# Tuning an antibody Fv against a CENP-V/GFA domain

The target is a CENP-V/GFA domain-containing protein from Ascomycota, possibly a single domain of it.

Target sequence: MRTGYCEVPHTDRGNHSVAGIVTDEFLDFSASRGNDLRQAGLTNGCKWCLCVSRWKEAFDARTGDADPKVPKVVLRATNESALKGVPIDALTKFAVDAEAPNATSSS

Starting Fv, numbered sequentially along each chain (H: marks heavy, L: light, and unprefixed residues are the target's): VH: QVQLQQSAAELARPGASVKMSCKASGYTFILYDIHWIKQRPGQGLEWIGYIDILRDETEYNQKFRDKTTLTADKSSSTAYMQLSSLTSEDSAVYYCARFDYYYIALDYWGQGTLVTVSA VL: QAVVTQESALTTSPGETVTLTCRSSTGAVTIDHYANWVQEKPDHLFTGLIGGASNRVPGVPARFSGSLIGDKAALTITGAQTEDEAIYFCALLYNGYDVFGGGTKLTVL

In silico complex, binder last:
Amino acid sequence: MRTGYCEVPHTDRGNHSVAGIVTDEFLDFSASRGNDLRQAGLTNGCKWCLCVSRWKEAFDARTGDADPKVPKVVLRATNESALKGVPIDALTKFAVDAEAPNATSSS
Amino acid sequence: QVQLQQSAAELARPGASVKMSCKASGYTFILYDIHWIKQRPGQGLEWIGYIDILRDETEYNQKFRDKTTLTADKSSSTAYMQLSSLTSEDSAVYYCARFDYYYIALDYWGQGTLVTVSA
Amino acid sequence: QAVVTQESALTTSPGETVTLTCRSSTGAVTIDHYANWVQEKPDHLFTGLIGGASNRVPGVPARFSGSLIGDKAALTITGAQTEDEAIYFCALLYNGYDVFGGGTKLTVL
Repeated sequence: MRTGYCEVPHTDRGNHSVAGIVTDEFLDFSASRGNDLRQAGLTNGCKWCLCVSRWKEAFDARTGDADPKVPKVVLRATNESALKGVPIDALTKFAVDAEAPNATSSS
Repeated sequence: QVQLQQSAAELARPGASVKMSCKASGYTFILYDIHWIKQRPGQGLEWIGYIDILRDETEYNQKFRDKTTLTADKSSSTAYMQLSSLTSEDSAVYYCARFDYYYIALDYWGQGTLVTVSA
Repeated sequence: QAVVTQESALTTSPGETVTLTCRSSTGAVTIDHYANWVQEKPDHLFTGLIGGASNRVPGVPARFSGSLIGDKAALTITGAQTEDEAIYFCALLYNGYDVFGGGTKLTVL
């Protein structure tokens, strides 16, 4: 993440709203789908504002919730425009900073 | 089933204003932008602008910025376009179209609203 | 100002493969133009086919595909059918604004 927050200006038709931490597995997968982010200088562990559809492609192709292909999400840096391409539950499942729901047992 | 139902044809005089509607059904309204497109016979399609309903933002083609106002009513799932200071150049069919950010596509279109401006 | 150019008309036959193209006056069409393809059938019936150059909208028959070929966006119909007779528009994004081409009338005989 270059600014600590994904801004999505009106000129961003790709909707680069998902603040993600890319992996080698994601970089390989996304390159196989025509999105070669290594050419933009990204390597494993880089923080990046991902196109919502590219994050969802990886999410939909996962073999389980531990699949490293799916970039972890930094919710505090993710723009609400991401909700126009993926449901909040999907983003929260892979968030590094998801706040736990209030537990009713501890009141 | 996604549907965009546009309002009936308008007949207006030069200098008047018209406001047309685009009622959405079959999907979650705020999660998709609505684009507006003008079609004149023999002149193809012109992009007018869009409304980002989730973020309550609008963008316009500069040609139409002083001509048009885009709004939406979330409670009725309806987008609106108002045309002001009408001239004969505004006689056209106007479409609303839904934008899907997963496919990056104008996927569903309304049936169009005919505007006729006559003296 | 950018101009988007399409063939004015093309004729094909049922079962044939036909490719429609979409050219930009500013240079090569890239993924950042987010090419859209839409179909207009008689009485102003518009349907989205392709977005982001190659993403098929759900429900669009698999015979429709989008790609970038050379300097242009392309819509390919593999095995054209008589119901594919229509006008096909492309749109390209320029700095936040869409520009439509003039449309290609496809005749299927």

All structures and effects described here are computer predictions, and none has been confirmed by experiment.

## 1. L:Y34E

The starting Fv is the first baseline. In CDR-L1, L:Y34 rests against the target's R13 and G14, and this mutant replaces it with glutamate.

Predicted binding is sharply reduced, and the mutant cannot be placed reliably on the target. An acid beside an arginine looks attractive, but the ring probably supplies a flat contact surface that a carboxylate cannot replace.

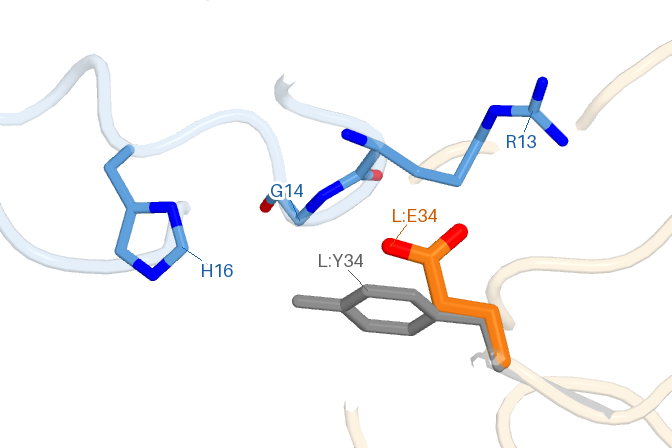
L:Y34E laid onto the baseline pose near R13, G14 and H16, with the old side chain gray, the new one orange and target residues blue. Here and below, any dashes link polar atoms that lie close in one sampled model; the text goes by what most predictions agree on, which may be fewer bonds.

## 2. H:R55N/L:L93D/L:N95D

H:R55 in CDR-H2 hydrogen-bonds to the V8 backbone and lies against E80 and S81, close to the like charge of K84. In CDR-L3, L:L93 contacts R13, while L:N95 grazes H10 and T11.

This mutant is predicted to bind much more weakly. H:N55 hydrogen-bonds to S81, L:D93 forms a salt bridge with R13, and L:D95 only brushes T11. Other contacts appear with H10, T11 and R13. Losing the arginine's reach to V8 and E80 may outweigh these gains, though no mutation is tested separately.

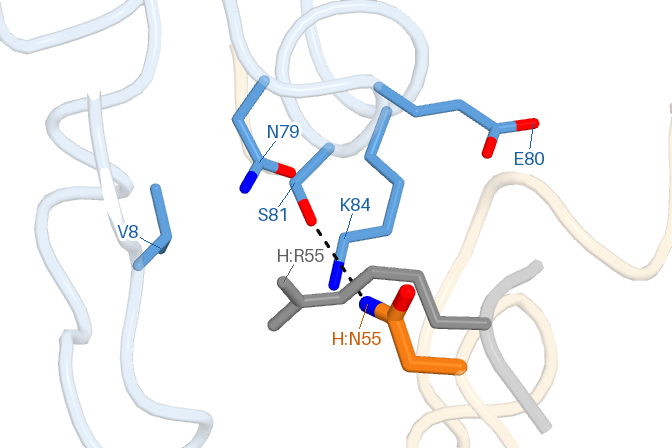
H:R55N with V8, N79, E80, S81 and K84.

## 3. H:D52R/H:Y101K

Both residues meet K84: H:D52 in CDR-H2 forms a salt bridge with it, and H:Y101 in CDR-H3 lies against it and N15.

Predicted affinity decreases steeply, and no dependable bound structure emerges. The mutations remove a salt bridge and a ring while placing positive charges where the target presents a lysine, so repulsion is a likely contributor.

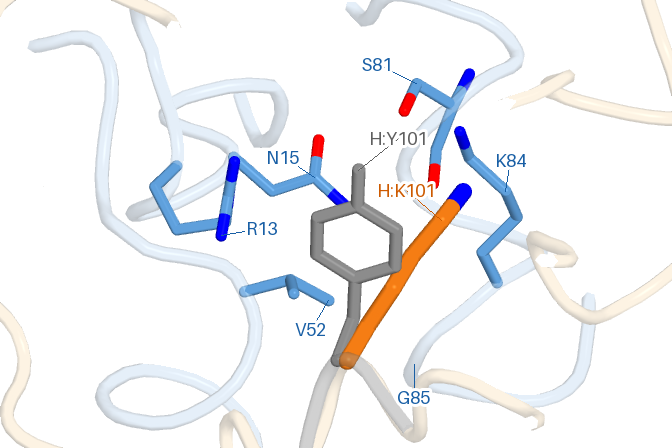
H:Y101K laid onto the baseline pose among R13, N15, K84 and G85.

## 4. H:L31D/H:L54W

These leucines sit along a short target helix. H:L31 in CDR-H1 touches L83, and H:L54 in CDR-H2 touches E80 and K84.

Predicted binding is greatly reduced, leaving the mutant's position uncertain. Aspartate is a poor partner for the nonpolar L83, and tryptophan may be too large for the space beside the helix. Either could account for the loss.

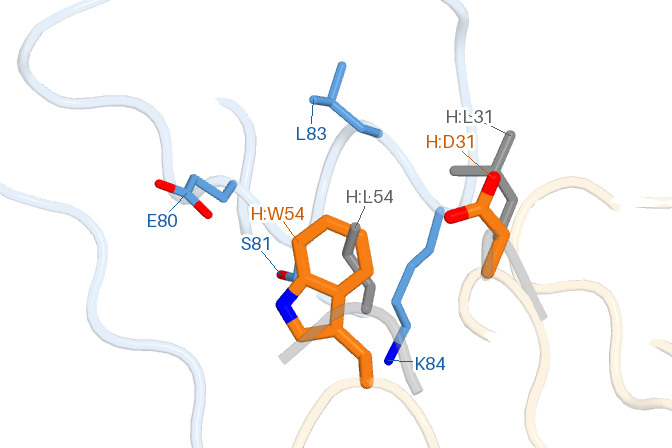
H:L54W and H:L31D with E80, S81, L83 and K84.

## 5. L:Y34D

The tyrosine that covers R13 and G14 now becomes aspartate.

The Fv is predicted to bind far more weakly, with no trustworthy placement. Both acids give the same result as lone mutations, which suggests that this position needs the ring's surface, or tolerates negative charge poorly despite the nearby arginine.

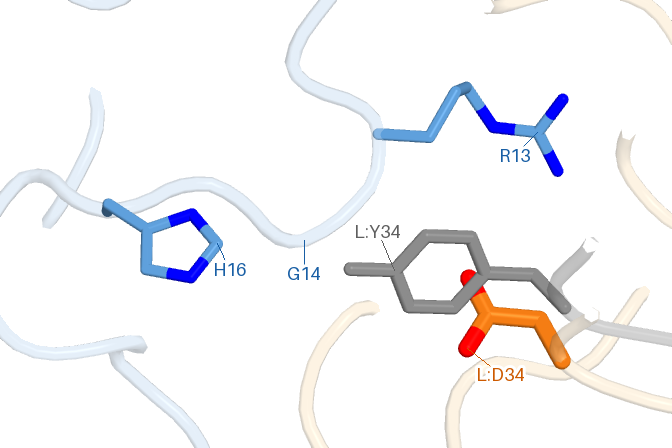
L:Y34D beside R13, G14 and H16.

## 6. H:L54F/L:G96L

H:L54 contacts E80 and K84, while L:G96 in CDR-L3 lies just within reach of H10, T11 and R13. Both receive larger nonpolar side chains.

Predicted affinity decreases markedly, and the modelled complex is too uncertain to interpret. Crowding is plausible at either site. Glycine also permits backbone angles that leucine disfavors, so CDR-L3 could change shape.

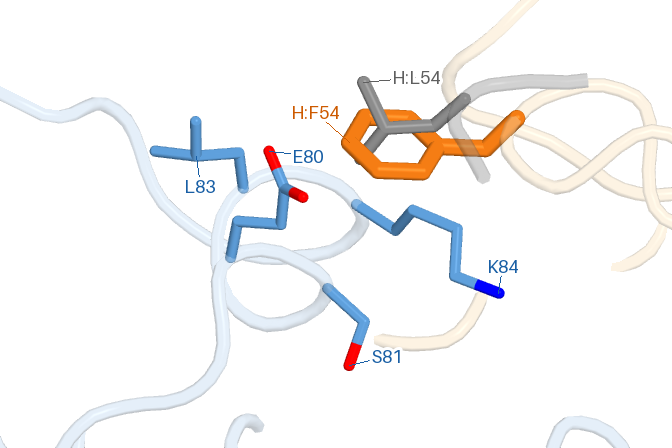
H:L54F with E80, S81, L83 and K84.

## 7. L:G96H

Here the glycine at the edge of H10, T11 and R13 is changed on its own, to histidine.

Predicted binding is reduced. Yet L:H96 settles against T11, and hydrogen bonds appear from H:E59 to H10 and from H:Y102 to D60. These contacts do not explain the decline; the loop may depend on glycine's small size or flexibility.

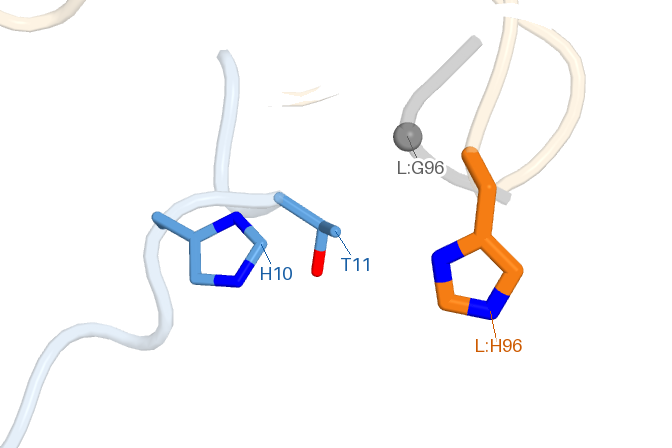
L:G96H next to H10 and T11.

## 8. H:Y101R/L:L93I

H:Y101 spans N15 and K84, and L:L93 leans on R13. The first gains a positive charge, while the second changes only its branching.

The mutant is predicted to bind much more weakly, and its orientation is unresolved. As in mutant 3, a basic residue replaces the ring next to K84. That is the more obvious suspect, although an effect of the isoleucine cannot be excluded.

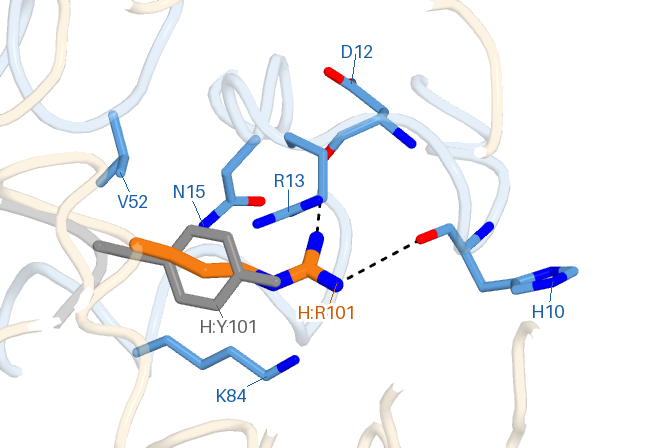
H:Y101R among R13, N15, V52 and K84.

## 9. H:L31Y/H:Y102H

H:L31 makes a nonpolar contact with L83. H:Y102 in CDR-H3 rests on S53 and K56, in another target helix.

Predicted affinity increases, and this mutant becomes the baseline. H:Y31 keeps the L83 contact, while H:H102 stays against K56 but eases away from S53. Tyrosine may cover L83 more fully, or the smaller histidine may fit better beside the helix; the gain belongs to the pair.

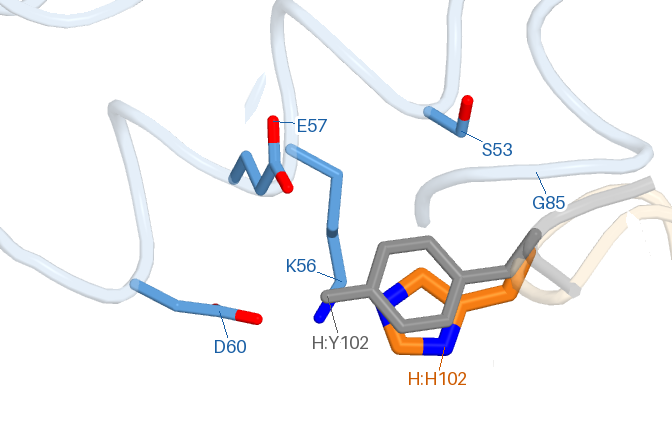
H:Y102H with S53, K56, E57, D60 and G85.

## 10. H:Y32H/L:H33N/L:N95Y

H:Y32 in CDR-H1 and L:H33 in CDR-L1 have no consistent contact with the target. L:N95 only skims T11.

Predicted binding is improved, so all three mutations enter the baseline. L:Y95 now lies firmly against T11, while H:H32 and L:N33 remain out of steady contact. H:R55 trades packing for a hydrogen bond at S81, and backbone hydrogen bonds link H:H102 to S53 and L:Y94 to R13. H:F99 loses its contact with R13. The new ring at T11 is the most direct explanation, but the other mutations may help by shaping their loops.

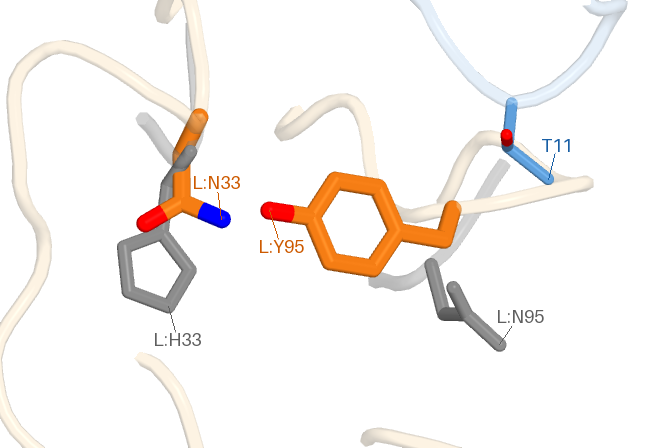
L:N95Y and L:H33N, shown with T11.

## 11. H:L54T/L:Y94S

H:L54 sits against E80 and K84, and L:Y94 in CDR-L3 has a backbone hydrogen bond with R13. Both become small hydroxyl-bearing residues.

A large decrease in predicted affinity follows. H:T54 scarcely reaches K84, and L:S94 makes no lasting contact. H:F99 returns to R13, but H:R55 moves away from E80 and K84. The shorter threonine may loosen CDR-H2's hold on the helix, though the serine could also contribute.

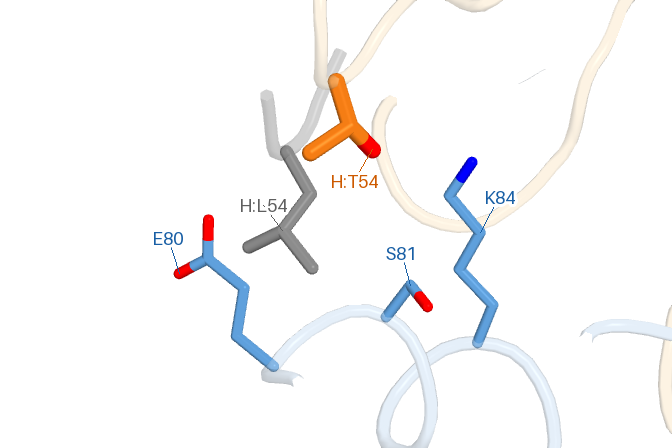
H:L54T with E80, S81 and K84.

## 12. H:D52W/H:R55S/L:Y94E

H:D52 pairs with K84, H:R55 links V8, E80 and S81, and L:Y94 has its backbone bond to R13.

Predicted binding is severely reduced, and no credible complex is obtained. Tryptophan cannot form the salt bridge, and serine is too short to span the arginine's partners. These losses in CDR-H2 could suffice, so little can be inferred about L:E94.

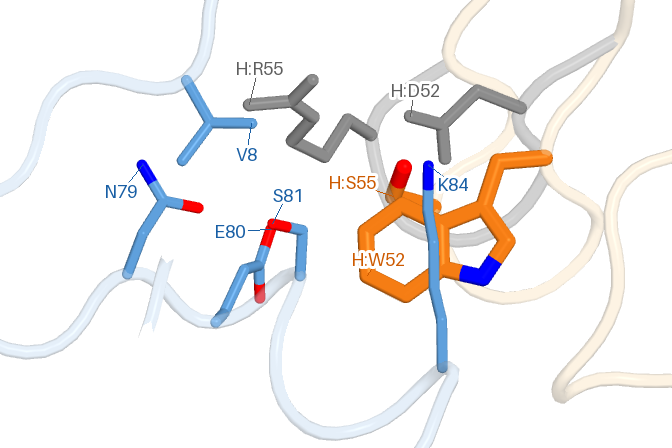
H:R55S and H:D52W with V8, N79, E80, S81 and K84.

## 13. H:D33L/H:Y101R

H:D33 in CDR-H1 joins H:D52 in salt-bridging K84, while H:Y101 lies against that lysine and N15.

This Fv is predicted to bind far more weakly and has no well-defined position on the target. Removing an acid and adding a base probably makes the site less hospitable to K84, much as in mutant 3.

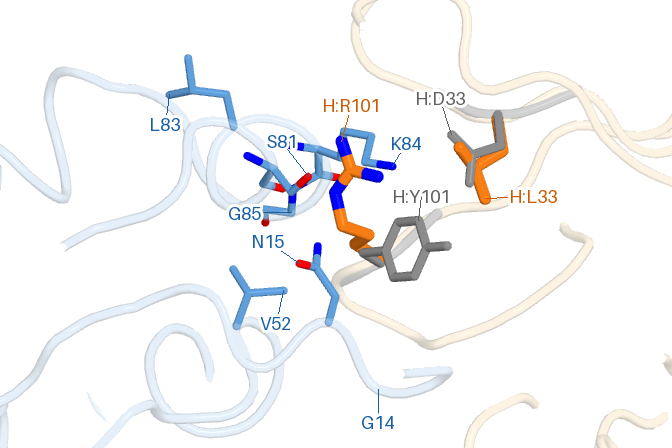
H:Y101R and H:D33L laid onto the baseline pose near N15, S81, L83 and K84.

## 14. L:Y94G

L:Y94, which meets R13 through a backbone hydrogen bond, loses its entire side chain.

Predicted binding is essentially unchanged, and the baseline keeps its tyrosine. L:G94 makes only glancing contact with R13, so neither the ring nor that bond appears essential. This shifts suspicion in mutants 11 and 12 toward the heavy-chain mutations, although serine and glutamate need not behave like glycine.

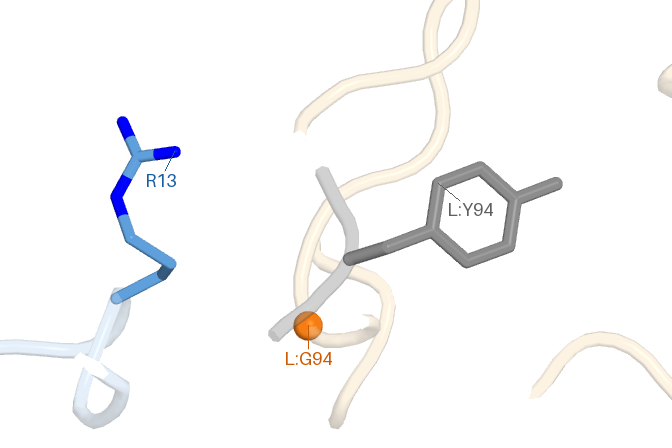
L:Y94G beside R13.

## 15. H:L54N/H:I104L/L:Y94N

H:L54 contacts E80 and K84, H:I104 in CDR-H3 touches S53, and L:Y94 bonds to R13 through its backbone.

Predicted affinity decreases. H:N54 hydrogen-bonds to E80, H:L104 reaches G14 as well as S53, and L:N94 lightly brushes T11 and R13. As with H:L54T, the neighboring H:R55 withdraws from E80 and K84. A polar contact may be a poor exchange for leucine's fit, though its effect is not isolated.

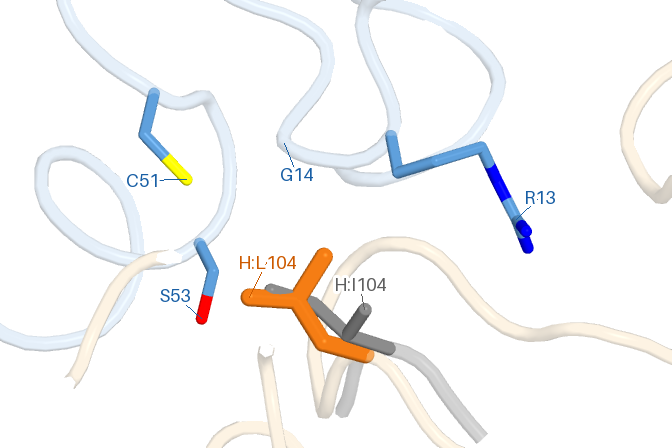
H:I104L with R13, G14, C51 and S53.

## 16. L:L93N

L:L93 lies against R13, and this mutation makes it polar while keeping it neutral and similar in size.

The mutant is predicted to bind more tightly and becomes the baseline. L:N93 retains the R13 contact, and H:F99 and H:Y101 now also close against that arginine, while the L:Y94 backbone bond is lost. The amide may suit the charged side chain better than leucine does, letting it settle against the heavy-chain rings.

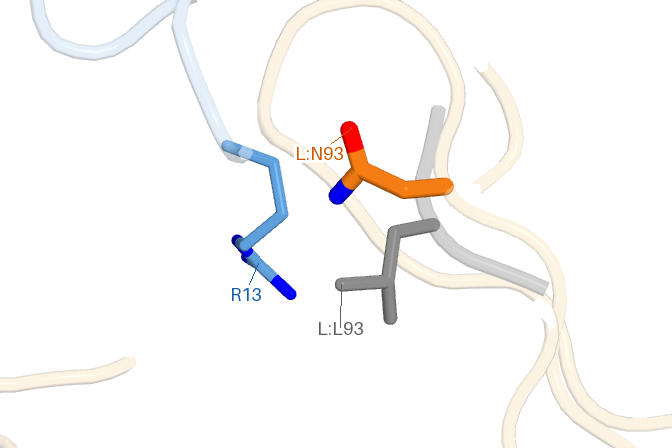
L:L93N beside R13.

## 17. H:H35W/H:D52E/H:L54M

H:H35 in CDR-H1 is in marginal contact with R13. H:D52 salt-bridges K84, and H:L54 rests on E80 and K84.

Predicted binding is strongly reduced. H:W35 presses against R13, H:E52 keeps the salt bridge, and H:M54 keeps the leucine's partners. H:Y50 and H:E57 gain contacts with H10, but H:R55 loses its hold on E80 and S81. The bulkier or longer side chains may shift the interface, so preserving chemical type does not guarantee the same fit.

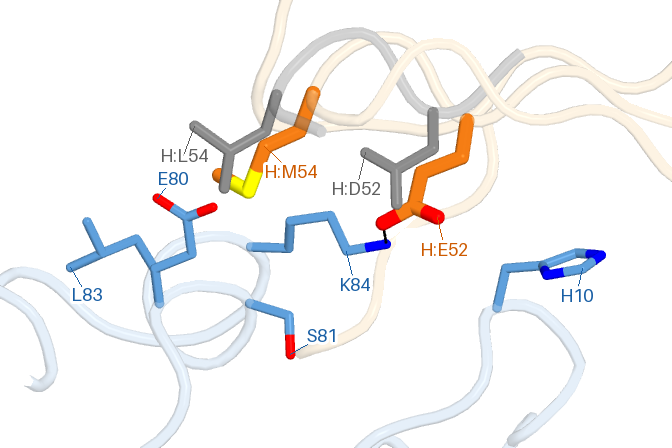
H:L54M and H:D52E with H10, E80, S81, L83 and K84.

## The resulting design

The best design overall is mutant 16, which carries H:L31Y/H:Y32H/H:Y102H/L:H33N/L:L93N/L:N95Y. It is predicted to bind much more tightly than the starting Fv, and its interface is modelled with confidence.

Final sequence: VH: QVQLQQSAAELARPGASVKMSCKASGYTFIYHDIHWIKQRPGQGLEWIGYIDILRDETEYNQKFRDKTTLTADKSSSTAYMQLSSLTSEDSAVYYCARFDYHYIALDYWGQGTLVTVSA VL: QAVVTQESALTTSPGETVTLTCRSSTGAVTIDNYANWVQEKPDHLFTGLIGGASNRVPGVPARFSGSLIGDKAALTITGAQTEDEAIYFCALNYYGYDVFGGGTKLTVL

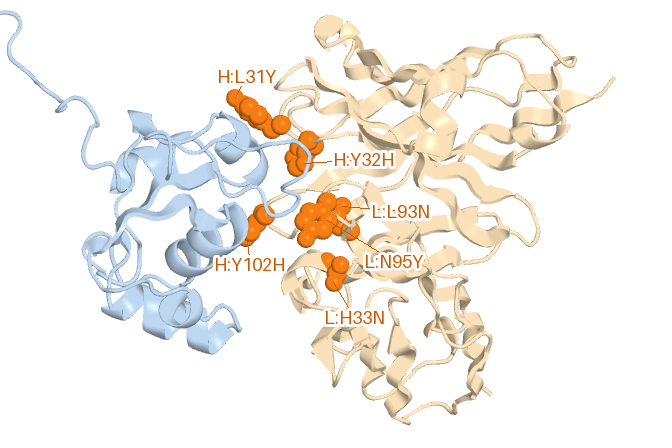
The whole final complex, with the target pale blue, the binder pale orange and side chains that differ from the start as orange spheres.

## What this target wants from a binder

The predictions favor an interface built around K84 and R13. At K84, they favor the short acids H:D33 and H:D52, flanked by H:L54 and the ring of H:Y101. The long H:R55 ties in V8, E80 and S81 despite its positive charge. Every mutant altering these positions has reduced predicted binding, though each carries several mutations.

At R13, the predictions favor rings at L:Y34, H:F99 and H:Y101, a neutral amide at L:N93, and the salt bridge from L:D98. They also favor glycine at L:G96, whose backbone hydrogen-bonds to R13 in the final model. The evidence is most direct for L:Y34, L:N93 and L:G96, which are each tested alone.

Around the edges, the favored combinations place H:Y31 on L83, L:Y95 on T11, and H:H102 by S53, K56 and G85. The L:Y94 side chain appears dispensable.

The predictions argue against acids in place of L:Y34 and bulk at L:G96. Less directly, they argue against added positive charge near K84 and changes that pull H:R55 off the helix. A new salt bridge or hydrogen bond does not by itself raise predicted affinity: the favored designs keep the fit around K84 while closing more fully around R13.